Side-chain swaps in an antibody Fv designed against YajC

The target was preprotein translocase subunit YajC from Nitrosomonadales: MVLAAWLIVAILKRYRAHTDGSPPVEKSGNMVRCAVCGVHTPESEAVISGGQHYCCEAHFLQRKKE

The starting heavy (HC) and light (LC) chains, each numbered sequentially, were: VH: QVQLQESGPGLVKPSETLSLTCTVSGGSVRSPLSDNGWIRQPPGKGLEWIGSIDSDGDTDYNPSLKSRVTISVDTSKNQFSLKMNSMTAADTAVYYCARTGPKRIETIGAIILDALAYWGQGTLVTVSS VL: QSALTQPPSVSGAPGQRVAISCTGSSANSGAGLLVHWYQQLPRTAPKLLIYGNSYRPSGVPDRFSGSQSGTSASLVITGLQPEDEADYFCQSLDSSSDLYVFGTGTKVTVL

A model of the two together, with the target as the first chain:
Amino acid sequence: MVLAAWLIVAILKRYRAHTDGSPPVEKSGNMVRCAVCGVHTPESEAVISGGQHYCCEAHFLQRKKE
Amino acid sequence: QVQLQESGPGLVKPSETLSLTCTVSGGSVRSPLSDNGWIRQPPGKGLEWIGSIDSDGDTDYNPSLKSRVTISVDTSKNQFSLKMNSMTAADTAVYYCARTGPKRIETIGAIILDALAYWGQGTLVTVSS
Amino acid sequence: QSALTQPPSVSGAPGQRVAISCTGSSANSGAGLLVHWYQQLPRTAPKLLIYGNSYRPSGVPDRFSGSQSGTSASLVITGLQPEDEADYFCQSLDSSSDLYVFGTGTKVTVL
């Protein structure tokens, strides 16, 4: 029972290593603040317009609707 | 990919209205990540932003021109248009349509939205009697 | 009211370095100036040359580079070529008004 459980764990660990997406190797880890909601988001996910950062397309589109 | 083409008259009489159309091909005239706009350039001079229209139909005009400018979209023809009233000789210029496009920064992953990635070839509009 | 000021002209011999400044009249709070650059060859439409202060679109030679500090941005051309003779414009978006603003333009002359 112990060996079977350990083997299952080892198989799942190997499977996760193969199915993990390619991590962004050289992408920035910097955080930026959304101009609409104030939430900090990874720079790699940010949308930039007019020198402002937005965490998503929806907040970018909302920038004019105050 | 996306291409822009201006069309309209090259000659306009003083006090009359300029009407120009920009036909969009290779993409939709309405895109959430793009503004469409008009720029003009008098001969031998710099670029002047006229105005823009976003995917929701919201417009922003150059304050010096706003009283006589209208920008609109016709989605059925995949076009956006410029109407400028009360033309004078000072309005003689090459008129460009242009569009911002998403530009990814490959090294960091962020997307820039306010660079004018697409330009028409320009059309000369002369205001003369 | 935002304006982007450029020198009217710069010149250089082939192989030399030229720099074009683009200076804003007011700074964004905390963010700095975000500028794009366009090359306009004689009798042609402008073409995007540099975006996001310093990034080159595909097809733009690496002798073109851009940078930004404070309320000012710079376009540098190294190894100047005869085909680089053109007008150059910077551009930003004023986020408070959603107005696109062009620089005054710089004519580059190759001697």

All structures and binding outcomes here were computed, not measured.

The first trial combined HC p.Ile112Arg in CDR-H3 with LC p.Ser95Gly in CDR-L3. The parent sequence, meaning the best design so far, had no reliable pose from which to read contacts. Against the target, the variant was predicted to perform worse. It too lacked a dependable pose, leaving the loss unexplained.

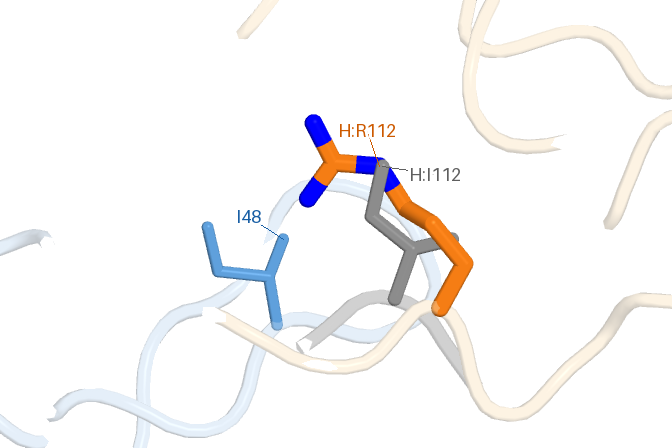
HC p.Ile112Arg with target Ile48; close-ups show the old side chain in gray, the new in orange and target residues in blue. Here and below, any dashes link polar atoms that lie close in one sampled model; the discussion ignores those that don't recur across predictions.

Next, HC p.Leu33Tyr in CDR-H1 accompanied LC p.Ser95Asn. In silico, the pair left affinity about unchanged. The pose stayed uncertain.

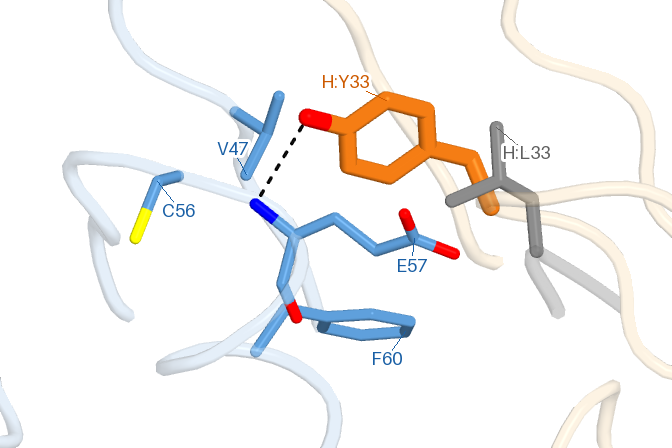
HC p.Leu33Tyr with target Val47, Glu57 and Phe60.

The third trial paired HC p.Asp60Glu in CDR-H2 with HC p.Ile108Ser in CDR-H3. The modelled variant looked like neither a better nor a worse binder, and no contacts could be assigned.

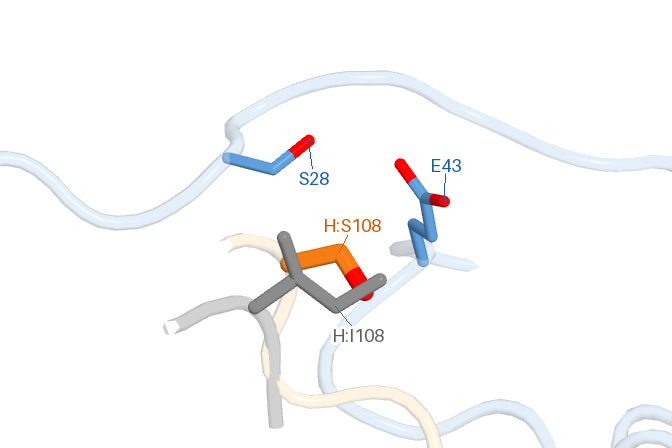
HC p.Ile108Ser with target Ser28 and Glu43.

HC p.Ser55Asn, HC p.Gly109Asn, LC p.Ser95Asn and LC p.Asp98Lys then altered three loops at once. This variant was a weaker predicted binder than the parent sequence. Without a trustworthy pose, no structural cause emerged.

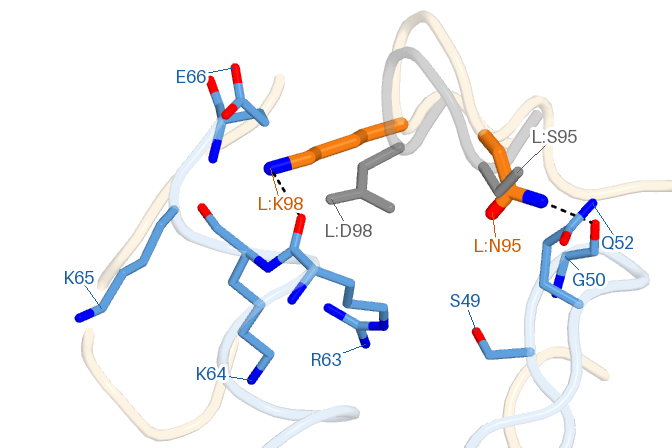
LC p.Ser95Asn and p.Asp98Lys with target Gly50, Gln52, Arg63 and Lys64, the old binder overlaid on the new pose.

The fifth trial made HC p.Asp56Ser and HC p.Ile108Val. The variant was computed to perform on par with the parent sequence, which was kept. A pose did emerge: Val108 rested against target Glu43, while Ser56 made no consistent contact.

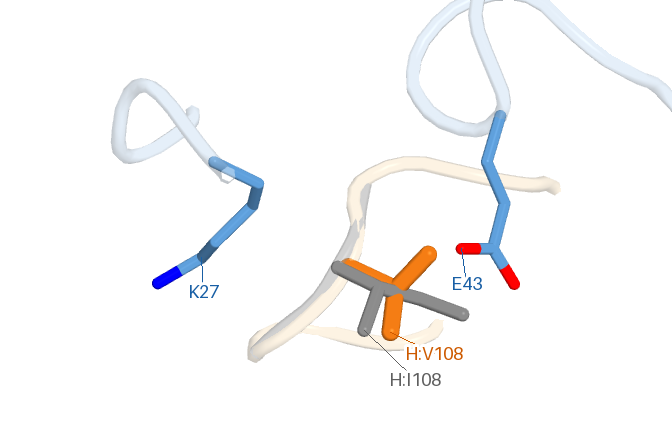
HC p.Ile108Val with target Lys27 and Glu43, the old binder overlaid on the new pose.

HC p.Leu33Ile, HC p.Ser55Trp, HC p.Ile111Met and LC p.Leu93Val followed. In silico, these hydrophobic replacements made no real difference to affinity, and the binder's placement remained unclear.

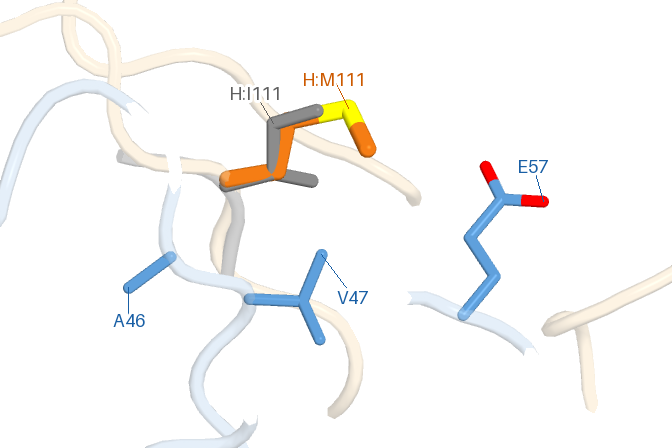
HC p.Ile111Met with target Ala46, Val47 and Glu57.

The seventh trial reworked CDR-H3 with HC p.Thr107Gln, p.Gly109Tyr, p.Ile112Tyr and p.Asp114Ser. The model looked like a worse binder, with no reliable contacts to explain why.

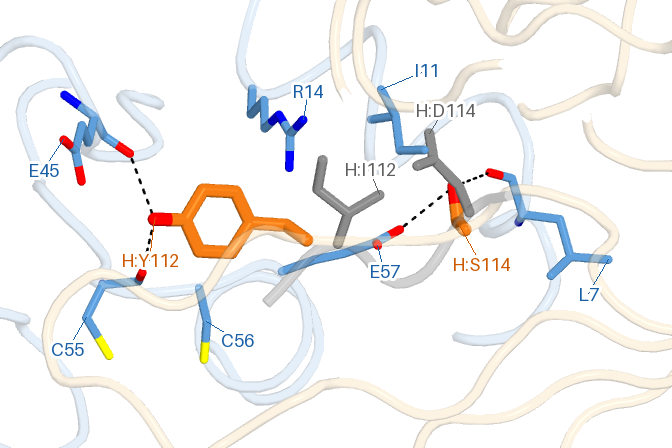
HC p.Asp114Ser and p.Ile112Tyr with target Arg14, Glu45 and Glu57, the old binder overlaid on the new pose.

LC p.Ser95Pro and LC p.Asp98Asn changed two CDR-L3 residues, neither with known contacts. The variant was a stronger predicted binder and became the parent sequence. Pro95 lay against target Gly50 and Gln52, while Asn98 hydrogen-bonded to target Arg63 and touched Lys64. Proline restricts the backbone and may have steadied the loop, although the two swaps could not be separated.

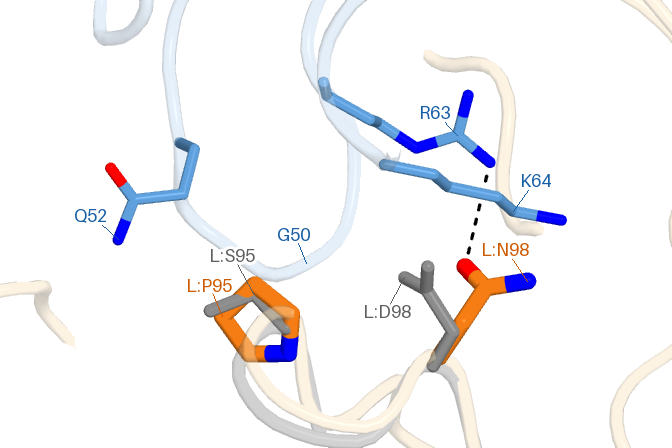
LC p.Ser95Pro and p.Asp98Asn with target Gly50, Gln52, Arg63 and Lys64.

The ninth trial made HC p.Asp56Gln and HC p.Asp60Tyr. Asp56 had grazed target Leu61 and Lys65, and Asp60 had formed a salt bridge with target Lys64. The variant was predicted to outperform the parent sequence and replaced it. Gln56 hydrogen-bonded to Lys64, which Tyr60 only brushed and LC Asn98 no longer rested against. HC Asp58 took over the salt bridge, so the lysine kept an acidic partner while gaining a neutral one, a plausible source of the improvement.

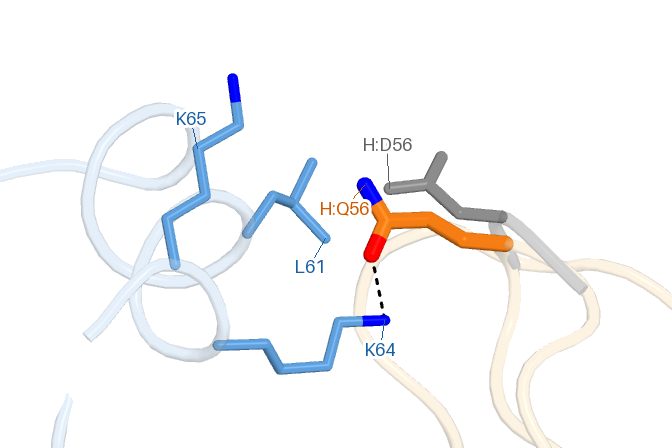
HC p.Asp56Gln with target Leu61, Lys64 and Lys65.

HC p.Leu113Val came next, with LC p.Leu33Ala and p.Leu34Ser in CDR-L1. HC Leu113 had packed against target Val47 and Phe60 and shared a backbone hydrogen bond with Ile48. LC Leu34 had rested on target Gly51, and LC Leu33 had no regular partner. In silico, the swaps raised affinity, and all were carried forward. Val113 kept the leucine's contacts and added target Ser49, while HC Pro32 met Leu61. The smaller LC residues merely skimmed the surface around Gly51. Valine favors extended backbones and may have suited pairing with the target's strand, though trimming CDR-L1 could also have helped.

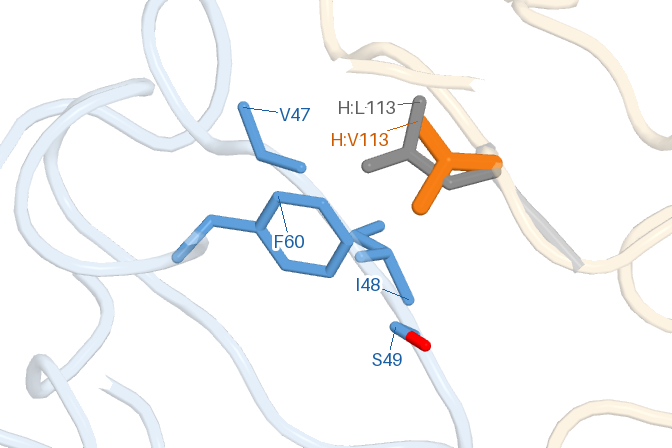
HC p.Leu113Val with target Val47, Ile48, Ser49 and Phe60.

The eleventh trial combined HC p.Gly109Met, HC p.Val113Thr, LC p.Ser34Gly and LC p.Ser96Thr. Apart from Val113, the old residues made only glancing contacts: Gly109 with target Ser44, Ser34 with Ile48 and Gly51, and Ser96 with Glu66. The modelled variant looked like a far worse binder. Met109 packed against Ser44, and the LC contacts stayed marginal. Thr113 hydrogen-bonded to the Ile48 backbone and still met Phe60, but lost Val47 and Ser49. A hydroxyl may have suited this largely hydrophobic patch poorly, or the loop may have needed its glycine.

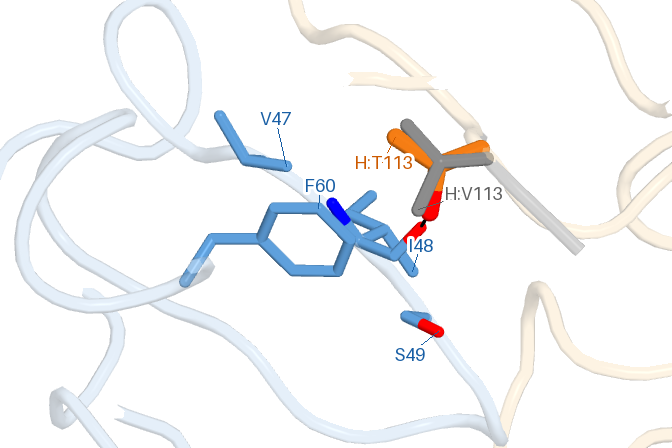
HC p.Val113Thr with target Val47, Ile48, Ser49 and Phe60.

HC p.Gln56Ser, HC p.Ile108Thr and LC p.Ser29Ile followed. In the current parent sequence, Gln56 hydrogen-bonded to target Lys65, Ile108 lay against Glu43, and Ser29 had no stable contact. Predicted binding was essentially no different, and the swaps were dropped. Ser56 met target Leu61, Thr108 kept Glu43, and Ile29 found no partner. HC Leu33 gained target Val47 and Glu57, and HC Asp35 bridged to Arg63, but HC Pro32 lost Leu61 and LC Pro95 lost Gln52. Gains and losses perhaps cancelled.

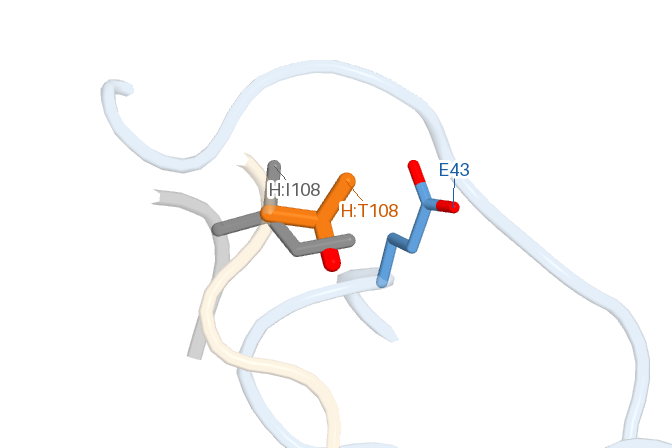
HC p.Ile108Thr with target Glu43.

The thirteenth trial made HC p.Tyr60Lys, p.Gly109Ser and p.Val113Ile. Tyr60 had leaned on target Lys65, Gly109 had grazed Ser44, and Val113 had sat against Val47, Ser49 and Phe60. The variant was predicted to perform far worse and had no credible pose. Repulsion between Lys60 and the target's lysines was one possible cause, and a disturbed CDR-H3 another.

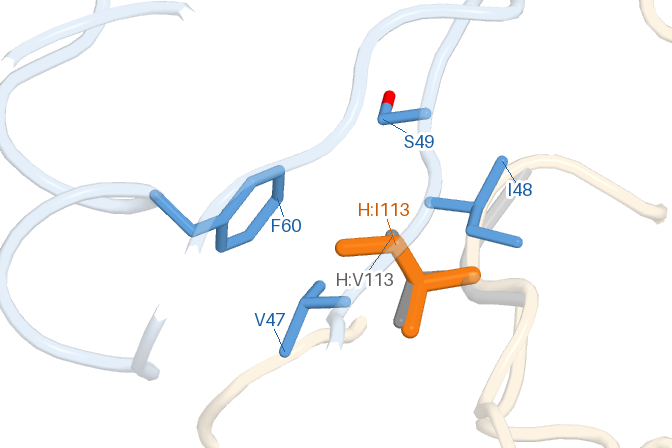
HC p.Val113Ile with target Val47, Ile48, Ser49 and Phe60, the variant overlaid on the earlier design's pose.

HC p.Ala110Asn, HC p.Ile112Val and LC p.Leu93Tyr came next. Ala110 had touched target Glu43 and Ile48, Ile112 had touched Ile48, and Leu93 had covered Ser49 and Gly50. In silico, affinity fell sharply. Asn110 exchanged Glu43 for Ser44 and Ala46, adding a backbone hydrogen bond, and both HC residues kept Ile48. Tyr93 lost Ser49, and HC Pro32 lost Leu61, while HC Asp35 and LC Asn98 gained target Lys64. These mixed changes did not explain so large a drop.

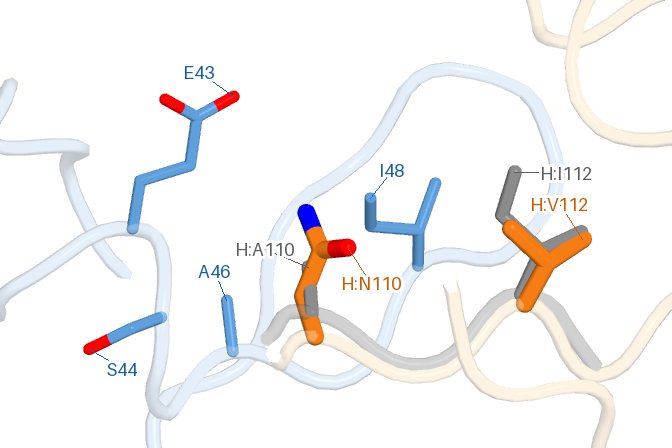
HC p.Ala110Asn and p.Ile112Val with target Glu43, Ser44, Ala46 and Ile48.

The fifteenth trial combined HC p.Asp35Glu, HC p.Ile108Thr, HC p.Leu116Phe and LC p.Tyr100Phe. Asp35 had just reached target Arg63, Ile108 had rested on Glu43, and the other two had no lasting contacts. The modelled variant looked like a better binder and was kept. Glu35 formed a salt bridge with Arg63, and Thr108 added a backbone hydrogen bond to target Ser44. Neither phenylalanine engaged the target. HC Leu33 gained target Val47 and Glu57, and HC Gln56 replaced Pro32 against Leu61. Glutamate's longer reach may have helped, but no swap was isolated, and Thr108 had also appeared in a neutral trial.

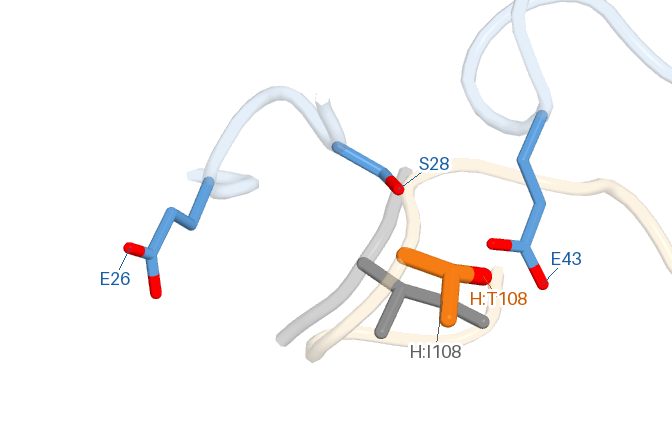
HC p.Ile108Thr with target Glu26, Ser28 and Glu43, the old binder overlaid on the new pose.

This was the best design, predicted to bind far better than the start, with a moderately confident interface: VH: QVQLQESGPGLVKPSETLSLTCTVSGGSVRSPLSENGWIRQPPGKGLEWIGSIDSQGDTYYNPSLKSRVTISVDTSKNQFSLKMNSMTAADTAVYYCARTGPKRIETTGAIIVDAFAYWGQGTLVTVSS VL: QSALTQPPSVSGAPGQRVAISCTGSSANSGAGASVHWYQQLPRTAPKLLIYGNSYRPSGVPDRFSGSQSGTSASLVITGLQPEDEADYFCQSLDPSSNLFVFGTGTKVTVL

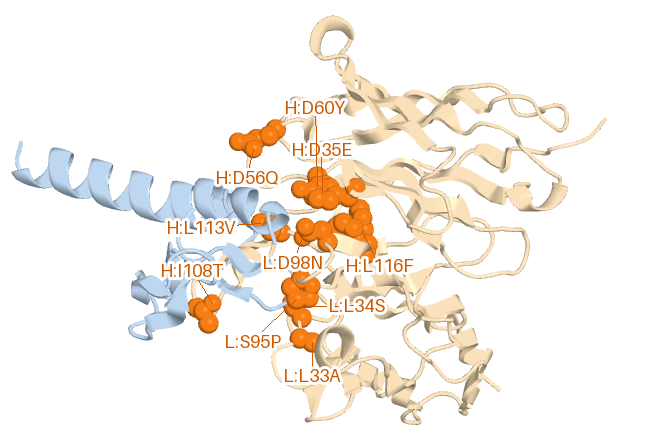
The final complex, with the target pale blue, the binder pale orange and side chains differing from the start as orange spheres.

Overall, the predictions favored a CDR-H3 whose backbone paired with target Ser44, Ala46 and Ile48 through HC Thr108, Ile111 and Val113. Its side chains were best kept largely nonpolar: Ala110 and Ile112 against target Ile48, and Val113 against Val47, Ser49 and Phe60. Around this core, HC Leu33 met target Val47 and Glu57, HC Asp114 hydrogen-bonded to the Gly50 backbone, and LC Leu93 and Pro95 covered the Gly50 loop. The target's helix suited acidic or neutral polar partners, with HC Glu35 and LC Asn98 at Arg63 and HC Gln56 at Leu61.

The predictions disfavored variants that replaced HC Gly109 or Ile112, put threonine or isoleucine at HC 113, or introduced lysine at HC 60 or LC 98. Each of these swaps came with others, so the cautions applied to combinations rather than to any residue alone.